Target, the FlgN protein of Pseudoalteromonas: MDQQQQDLFCFRSEASRLLLLCNTQLTLSLSQSDQDILELSRVFQNLADICSKLENEKSTSSKLDELHQQIQHSVNNGVMAFQFYDRLTQQLSHIQQTMDQLSHLIQDNDNLADEDKWQGLRTQLKNSYSMESEHQIFHAIMDGKTKQQALELHRQLEQQQHDDDVELF

Starting design, a 69-residue minibinder with three helices: MRRRRREERRIEFKELAEALKKPGGSPEELKKLIVEFVEFLFENFAPFMSDEQVEEYRKILAEIKKKSK

This is the structural model for those sequences.
């Protein structure tokens, strides 16, 4: 009796943890989007300047070669910004899917206490994540970390990767 | 079903980026490609921008389009 009651699944705790997961993933996504938008602003301004130089420059092939090199650099930066946008879009889509699935489970009295349904949701989310940051946040939150602890772990791992890259040179 | 809209945009962006990175091309061709490239970036990032940022980038894009004609 007591062992079976202690093993009873608590949907309120699970739903609370999944909401915390969504909130934490969203916070990171918004912070990363600010950085992406700043980089995009630089790309736009660089390409606008190049268009002005193309309008004013008329005579030298060496100047066109220089402008083309500037185009290549700005385009590469824009491609990198677009890759972050694509990952951000996937990240937001995963959050929306989590919130939709959570809403359906909460509204379904037959499945609300079914631990296998909630475990299935965890497994589906884990398998859908495409970024290391998503996995890091998921594992931290599922291990009982707070939002602040999960975000701090992400920052520490990001800084450690930077330090490791410097040491390899 | 056109589930390909995201894939079509990615293919068009990749082809446009490669065209811009190739050596050569007239100033007029380069300006046209730059407009298309910036339009793709703006259209995909606009949902994540503030209203003030969207207005600023629209002004920049309008200037680029005016100079490319």
């Amino acid at each position: 009796m007591d062992q079976q009651q202690q093993d009873l699944f608590c949907f309120r705790s699970e739903a609370s943890r999944l909401l915390l997961l969504c909130n934490t993933q969203l916070t990171l996504s918004l912070s990363q989007s600010d950085q992406d938008i700043l980089e995009l602003s630089r790309v736009f301004q660089n390409l606008a300047d190049i268009c002005s130089k193309l309008e004013n420059e008329k005579s030298t092939s060496s100047k066109l070669d220089e402008l083309h090199q500037q185009i290549q650099h700005s385009v590469n930066n824009g491609v990198m910004a677009f890759q972050f946008y694509d990952r951000l879009t996937q990240q937001l889509s995963h959050i929306q899917q989590t919130m939709d699935q959570l809403s359906h489970l909460i509204q379904d009295n037959d499945n609300l206490a079914d631990e296998d349904k909630w475990q299935g949701l965890r497994t589906q989310l884990k398998n859908s994540y495409s970024m290391e940051s998503e996995h890091q946040i998921f594992h931290a939150i599922m291990d009982g970390k707070t939002k602040q602890q999960a975000l701090e772990l992400h920052r520490q791992l990001e800084q450690q990767q930077h330090d490791d890259d410097v040491e390899l040179f | 079903m056109r589930r390909r809209r995201r894939e079509e945009r990615r293919i068009e962006f990749k082809e446009l980026a490669e065209a811009l990175k190739k050596p050569g091309g007239s100033p007029e061709e380069l300006k046209k490609l730059i407009v298309e490239f910036v339009e793709f970036l703006f259209e995909n990032f606009a949902p994540f921008m503030s209203d003030e940022q969207v207005e600023e980038y629209r002004k920049i894009l309008a200037e680029i389009k005016k100079k490319s004609k």

The site lies on helical stretches of the target, from Ser33 to Glu55 and from Leu64 to Leu88. It is largely hydrophobic, with Leu40, Phe44, Leu47, Val75, Val79 and Phe82 bordered by polar residues such as Ser52, Gln72 and Asp86. All structures and binding changes here come from a model's predictions, not from measurements.

Replacements are always in the binder. Each mutant is built on the best design so far, and its replacements are kept only if it ranks higher.

## Mutant 1

Ile34→Met changes a helix 2 residue that packs against target Leu47, Cys51 and Ile71. Predicted recognition of the target is far poorer than in the best design so far. The model finds no reliable binding mode. Methionine is just as nonpolar but longer and unbranched, so shape probably matters here.

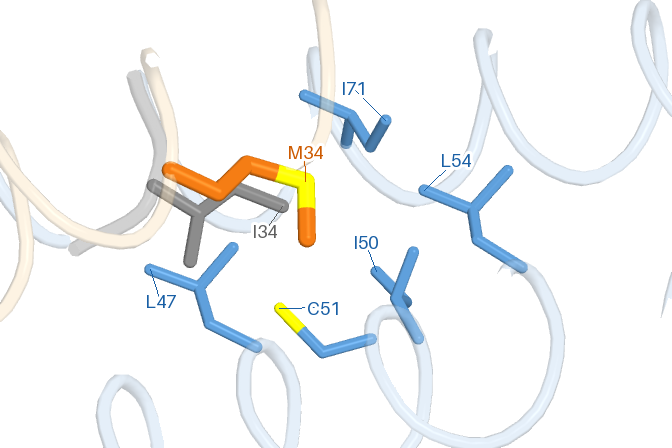
Ile34→Met near target Leu47, Cys51 and Ile71, with the old side chain gray, the new one orange and target residues blue. The close-ups each come from a single predicted structure, whose polar contacts are dashed; some don't hold up in repeat predictions, and the text doesn't count them.

## Mutant 2

In Leu30→Phe/Lys31→Arg/Leu41→Glu/Lys67→Pro, the old Leu30 touches target Leu54 and Ile71, and Lys31 forms a salt bridge with target Glu55. Leu41 rests on target Leu40, Phe44 and Phe82, while Lys67 hydrogen-bonds to target Ser52.

Against the best design so far, this mutant loses heavily on predicted affinity, and its placement is uncertain. A charge among nonpolar residues and a proline in helix 3 are both plausible causes.

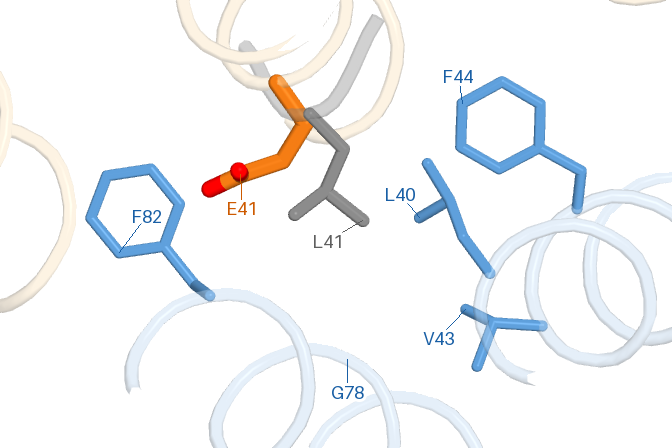
Leu41→Glu, laid onto the earlier design's pose, near target Leu40, Phe44 and Phe82.

## Mutant 3

Arg10→Trp replaces a helix 1 residue salt-bridged to target Asp86. The binder bearing it is expected to engage the target about as tightly as the best design so far. Tryptophan lies against target Val79, Phe82 and Gln83, and this packing may offset the lost ion pair.

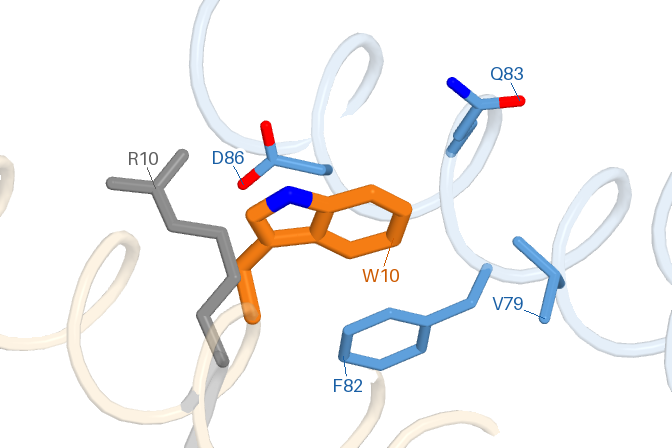
Arg10→Trp near target Val79, Phe82, Gln83 and Asp86.

## Mutant 4

Leu41→Phe/Gln53→Leu/Lys67→Phe alters the leucine on target Leu40, Phe44 and Phe82, a glutamine grazing target Ile37, and the lysine bonded to target Ser52. Predicted binding worsens.

Leu53 packs on target Ile37, and Phe67 on target Cys51, Ser52 and Glu55, without the hydrogen bond. Phe41 loses target Phe82, as does binder Asn44. The ring may fit position 41 poorly, though that replacement is not tested alone.

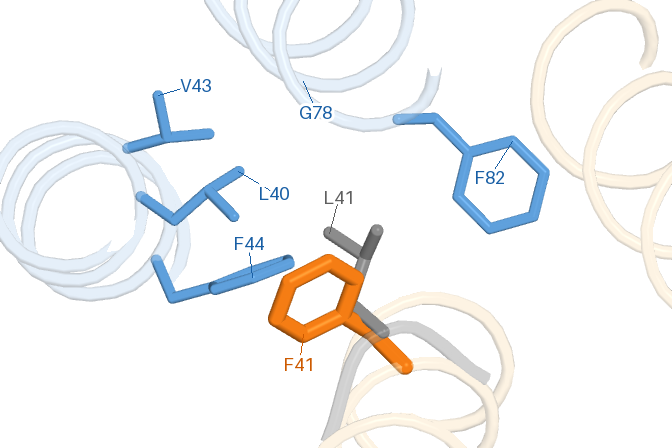
Leu41→Phe near target Leu40, Phe44 and Phe82.

## Mutant 5

In Phe13→Ala/Lys21→Ala/Phe45→Met, the old Phe13 covers target Val79 and Phe82. Lys21 lies along target Gln72 and Val75 and hydrogen-bonds to Asn76, while Phe45 spans target Asp36, Leu40, Ala81, Phe82 and Tyr85.

Affinity is estimated to be lower than that of the best design so far. Ala13 makes no lasting contact, Ala21 keeps only a backbone hydrogen bond to target Gln72, and Met45 reaches only target Leu40. The combined loss of packing is the likely cause.

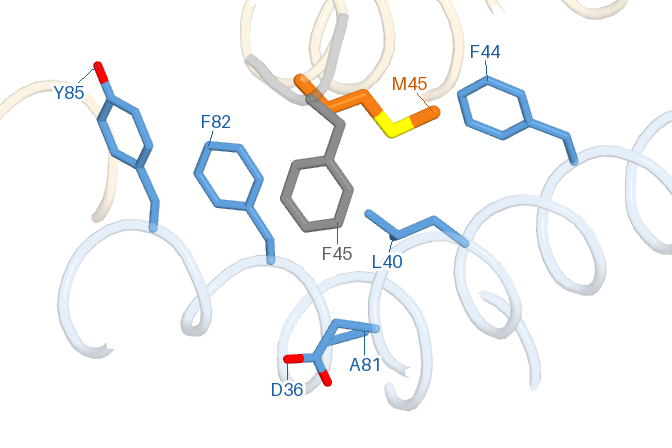
Phe45→Met near target Leu40, Ala81, Phe82 and Tyr85.

## Mutant 6

Lys21→Glu reverses the charge of the helix 1 residue beside target Gln72, Val75 and Asn76. Modelled recognition is much poorer than in the best design so far, and no dependable complex emerges. A carboxylate may be costly to bury beside target Val75, and it cannot donate a hydrogen bond as lysine does.

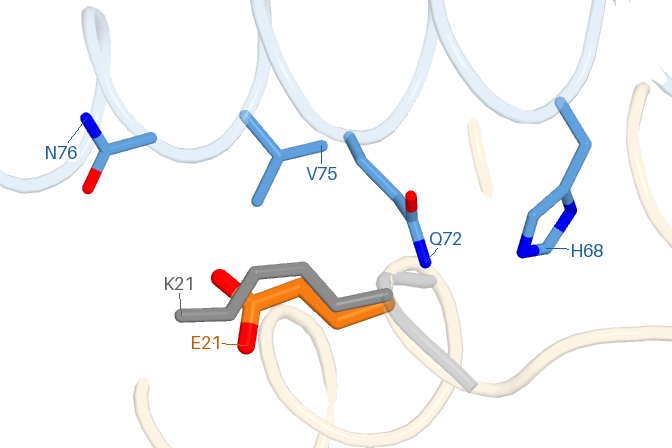
Lys21→Glu near target Gln72, Val75 and Asn76.

## Mutant 7

Phe45→Tyr/Glu56→Tyr/Tyr57→Val changes the ring between target Leu40 and Tyr85, a glutamate with no regular partner, and a tyrosine that packs on target Phe44 and hydrogen-bonds to Ile37 and Ser41. The mutant roughly ties with the best design so far on predicted affinity.

Tyr45 hydrogen-bonds to the target backbone at Ala81 and Tyr85, Tyr56 bonds to target Gln45, and Val57 retains only target Phe44. Gains and losses may cancel, or Tyr57's hydrogen bonds may contribute little.

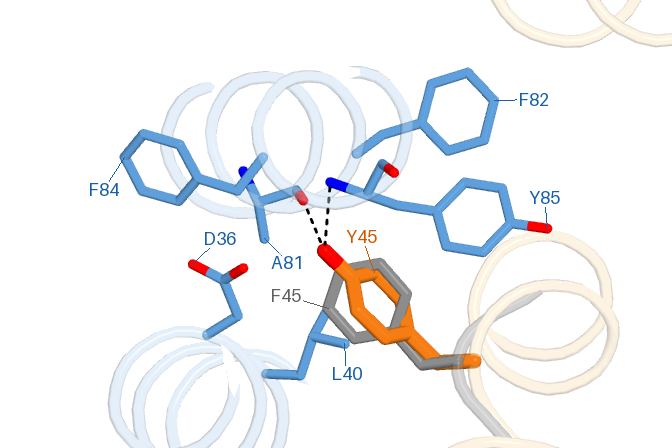
Phe45→Tyr near target Leu40, Ala81 and Tyr85.

## Mutant 8

Ala17→Phe enlarges a helix 1 residue that just brushes target Val75 and Val79. This binder is predicted to engage the target far less tightly than the best design so far, and the model cannot place it with confidence. The gap beside the valines is probably too narrow for a ring.

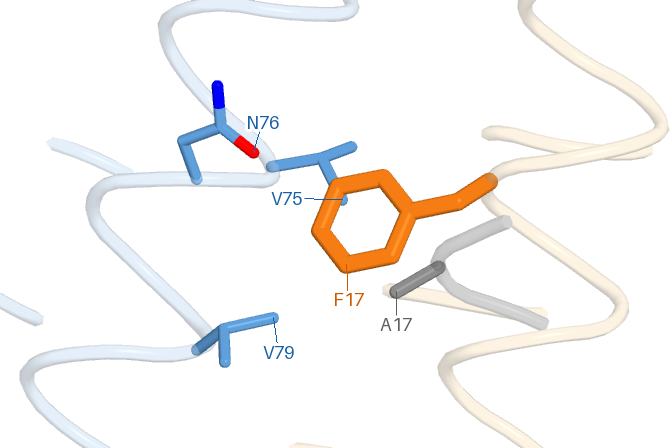
Ala17→Phe near target Val75, Asn76 and Val79.

## Mutant 9

Phe13→Leu shrinks the side chain on target Val79 and Phe82. Computed binding improves, making this the best design so far. Leucine keeps both partners, and binder Phe37 now reaches target Val79, although binder Pro23 leaves target His68. The smaller residue may let neighbouring side chains settle closer to the target.

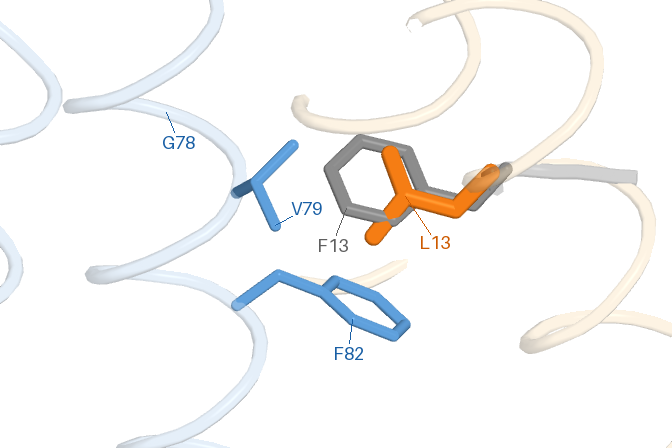
Phe13→Leu near target Gly78, Val79 and Phe82.

## Mutant 10

In Lys21→Arg/Pro27→Ile/Leu30→Ser/Gln53→Trp, the old Lys21 hydrogen-bonds to target His68, Gln72 and Asn76. Pro27 and Leu30 both meet target Leu54, Leu30 also meets target Ile71, and Gln53 skims target Ile37.

Affinity is estimated to be far below that of the best design so far, with no trustworthy binding mode. Serine at position 30 may leave a hydrophobic patch uncovered, but the other replacements could also be responsible.

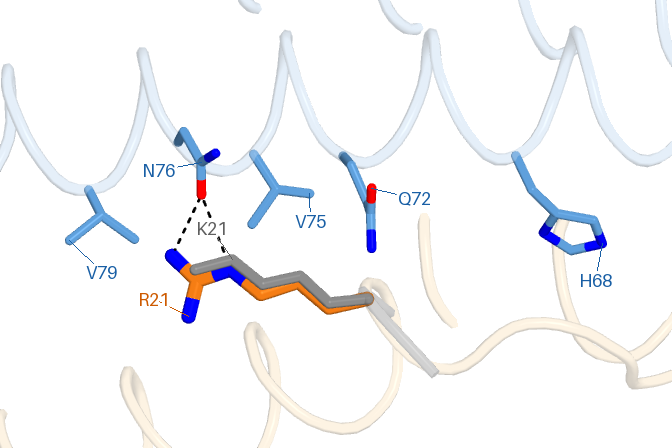
Lys21→Arg near target His68, Gln72, Val75 and Asn76.

## Mutant 11

Arg10→Glu/Phe45→Gln/Phe48→Ile removes the salt bridge to target Asp86, the ring on target Leu40, Ala81, Phe82 and Tyr85, and a loop ring on target Tyr85. Predicted recognition is improved over the best design so far, and all three replacements are carried forward.

Glu10 packs on target Phe82, Gln45 touches only target Leu40, and Ile48 reaches target Ile37, Tyr85 and Leu88. The wider reach of Ile48 may explain the gain, although no mutant isolates it.

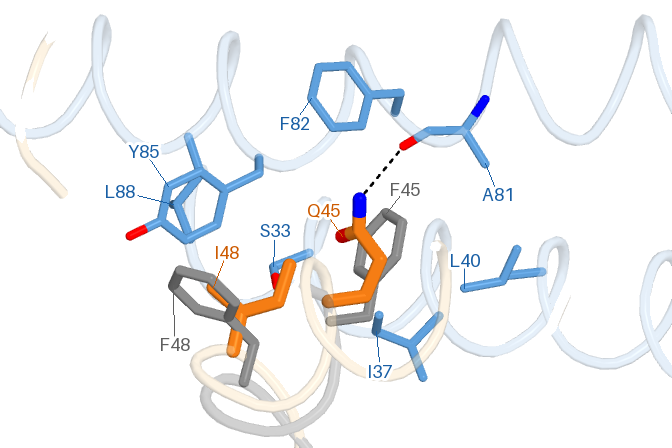
Phe45→Gln and Phe48→Ile near target Ile37, Leu40, Tyr85 and Leu88.

## Mutant 12

In Arg6→Glu/Phe40→Ile/Asn44→Phe/Ile48→Val, the old Arg6 is salt-bridged to target Asp86 and packs on target Phe82. Binder Asn44 also meets that ring, and Phe40 grazes it. Ile48 sits among target Ile37, Tyr85 and Leu88.

The mutant loses to the best design so far on modelled affinity. Binder Phe44 packs on target Phe82 and Tyr85, but Glu6 and Ile40 make little or no contact, and Val48 keeps only target Leu88. The lost ion pair and shorter loop side chain probably outweigh the new ring.

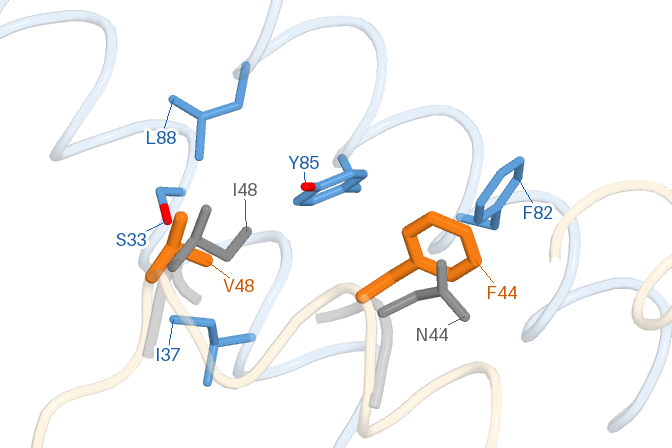
Ile48→Val and Asn44→Phe near target Ile37, Phe82, Tyr85 and Leu88.

## Mutant 13

Glu10→Gly/Leu13→Met/Ile34→Leu/Gln53→Glu changes two residues on target Phe82, the isoleucine on target Leu47 and Cys51, and the glutamine now on target Ile37. The binder is expected to engage the target much less tightly than the best design so far.

Gly10 and Glu53 make only slight contact, Met13 loses target Val79, and Leu34 trades target Leu47 for Ile50. The shift at position 34 again suggests sensitivity to shape, though glycine may also weaken helix 1.

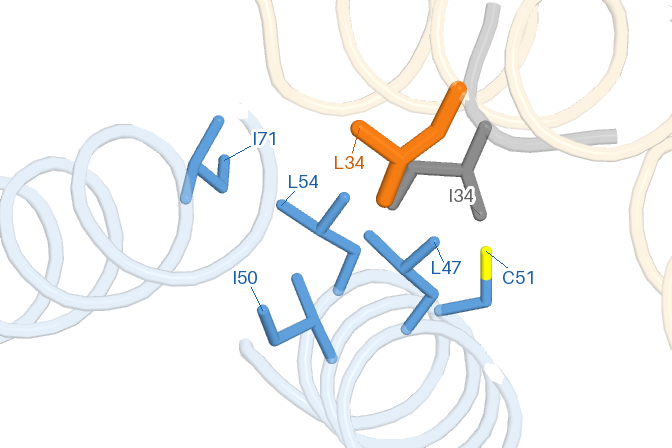
Ile34→Leu near target Leu47, Ile50 and Cys51.

## Mutant 14

Ile34→Thr alone changes the residue on target Leu47 and Cys51. Predicted binding worsens, though not as severely as with methionine earlier. Threonine keeps both partners, but binder Pro27 slips off target Leu54, Leu30 off target Ile71, and Lys21 off target Val75. Its isoleucine-like branching probably preserves part of the fit, while its smaller, polar side chain fills the space less well.

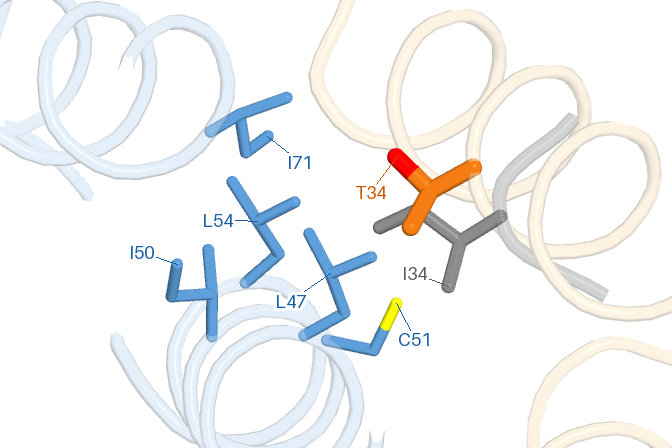
Ile34→Thr near target Leu47, Cys51, Leu54 and Ile71.

## Mutant 15

Gln45→Ile replaces the glutamine at the end of helix 2 that touches target Leu40. Affinity is estimated to be close to that of the best design so far. Isoleucine adds target Phe82 and Phe84, but binder Glu10 moves near the like charge of target Asp86, and binder Phe37 and Val38 lose some packing. These changes may cancel.

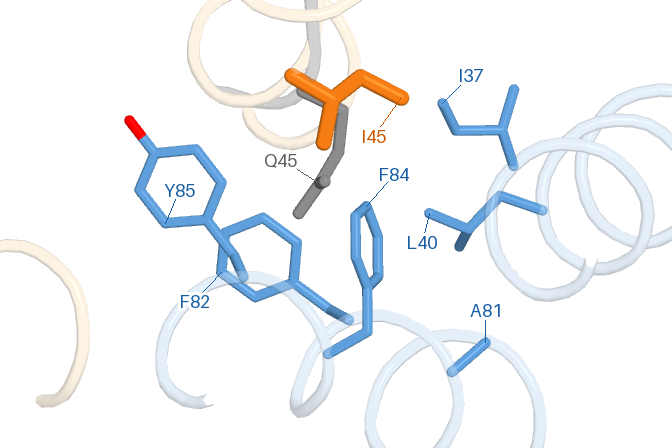
Gln45→Ile near target Leu40, Phe82 and Phe84.

## Mutant 16

Met1→Tyr/Arg9→Tyr/Leu41→Lys alters the free amino terminus, an arginine at the edge of target Phe82, and the leucine on target Phe44 and Gly78. Predicted recognition is far poorer than in the best design so far, and the binder's position is unresolved. Burying a charge at position 41 is the likeliest cause, in line with the glutamate in mutant 2, though neither is tested alone.

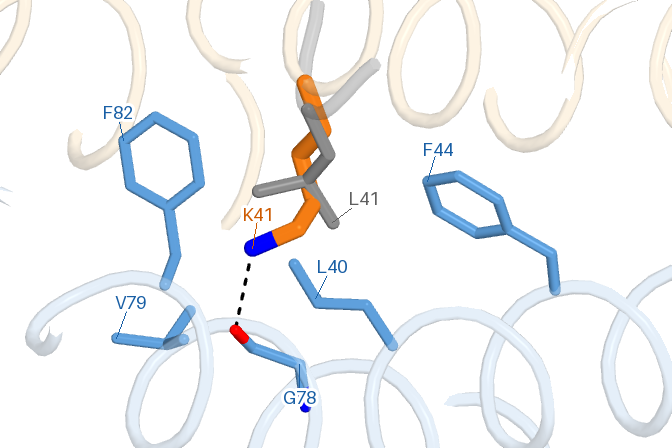
Leu41→Lys near target Leu40, Phe44, Gly78 and Phe82.

## Mutant 17

Lys21→Ala/Gln53→Glu/Tyr57→Phe/Lys67→Met removes side chains that hydrogen-bond to the target: Lys21 to Asn76, Tyr57 to the Ile37 and Ser41 backbone, and Lys67 to Ser52. Gln53 rests on target Ile37. The mutant about ties with the best design so far on computed affinity.

Ala21 hardly meets the target, and Glu53 sits near the like charge of target Asp34. Phe57 keeps the tyrosine's packing, while Met67 lies on target Ala48, Cys51 and Ser52. These hydrogen bonds thus seem dispensable, and the setback with Glu21 more likely reflects the added acid than the missing lysine.

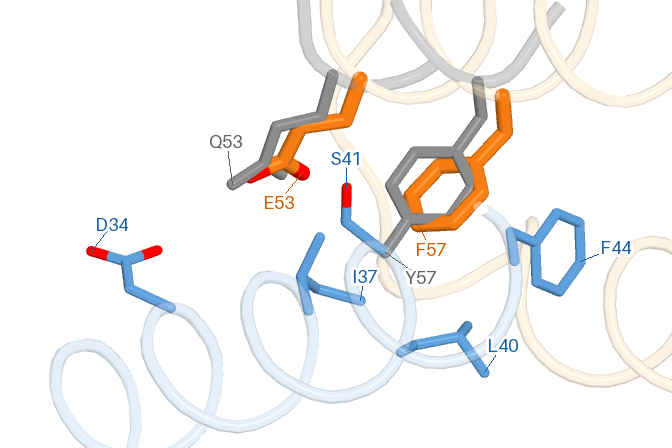
Tyr57→Phe and Gln53→Glu near target Asp34, Ile37, Ser41 and Phe44.

## Mutant 18

In Lys14→Leu/Val38→Ser/Ser50→Thr/Tyr57→Ile, the old Lys14 and Ser50 have no regular target partner. Val38 packs on target Phe44 and Leu47, and Tyr57 spans target Ile37, Leu40, Ser41 and Phe44.

This binder is predicted to engage the target more tightly than the best design so far, and its replacements are kept. Leu14 gains target Val79, Thr50 stays clear of the interface, and Ser38 and Ile57 touch only target Phe44, which binder Leu61 now joins. New nonpolar contact on both target residues may explain the gain, but no single replacement can be credited.

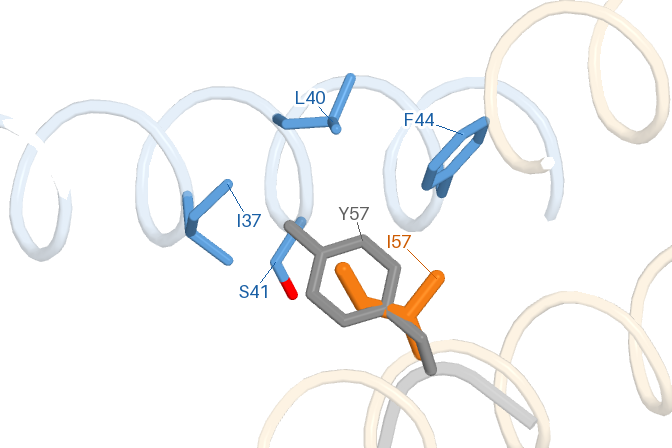
Tyr57→Ile near target Ile37, Leu40, Ser41 and Phe44.

## The final design

The best design overall combines the replacements of mutants 9, 11 and 18: MRRRRREEREIELLELAEALKKPGGSPEELKKLIVEFSEFLFENQAPIMTDEQVEEIRKILAEIKKKSK

Its predicted binding is far better than that of the starting design, and the interface is modelled with confidence.

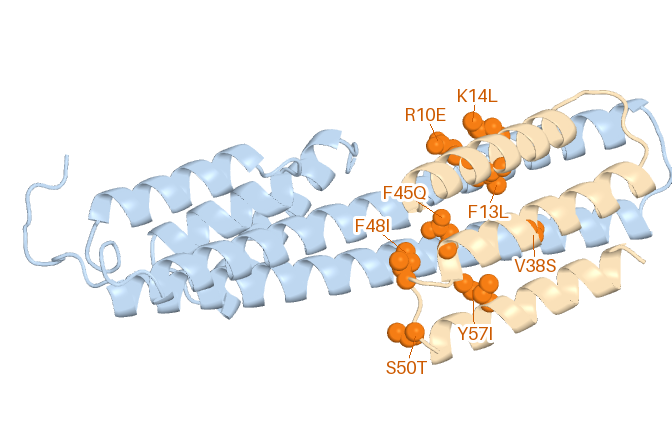
The final complex, with the target pale blue, the binder pale orange and side chains that differ from the start as orange spheres.

## What the target wants

The predictions favor well-fitted nonpolar side chains along binder helix 2. Leu30, Ile34, Phe37 and Leu41 cover the target from Leu54 and Ile71 through Leu47 to Phe44 and Phe82. Position 34 prefers isoleucine to methionine or threonine, and every mutant that replaces Leu41 ranks lower, although always with other changes present.

On binder helix 1, they favor leucine over phenylalanine at position 13, against target Val79 and Phe82, and a small residue at 17. Leu14 on target Val79, Ile48 among target Ile37, Tyr85 and Leu88, and Ile57 on target Phe44 also belong to improved designs, but only as parts of combinations. Binder Arg6 pairs with target Asp86 and is probably worth keeping.

Binder positions 10, 45 and 57 accept varied side chains, and extra contacts or hydrogen bonds do not reliably raise predicted affinity. The predictions argue against a large ring at position 17, glutamate at 21, reshaping position 34 and, less directly, either charge at 41.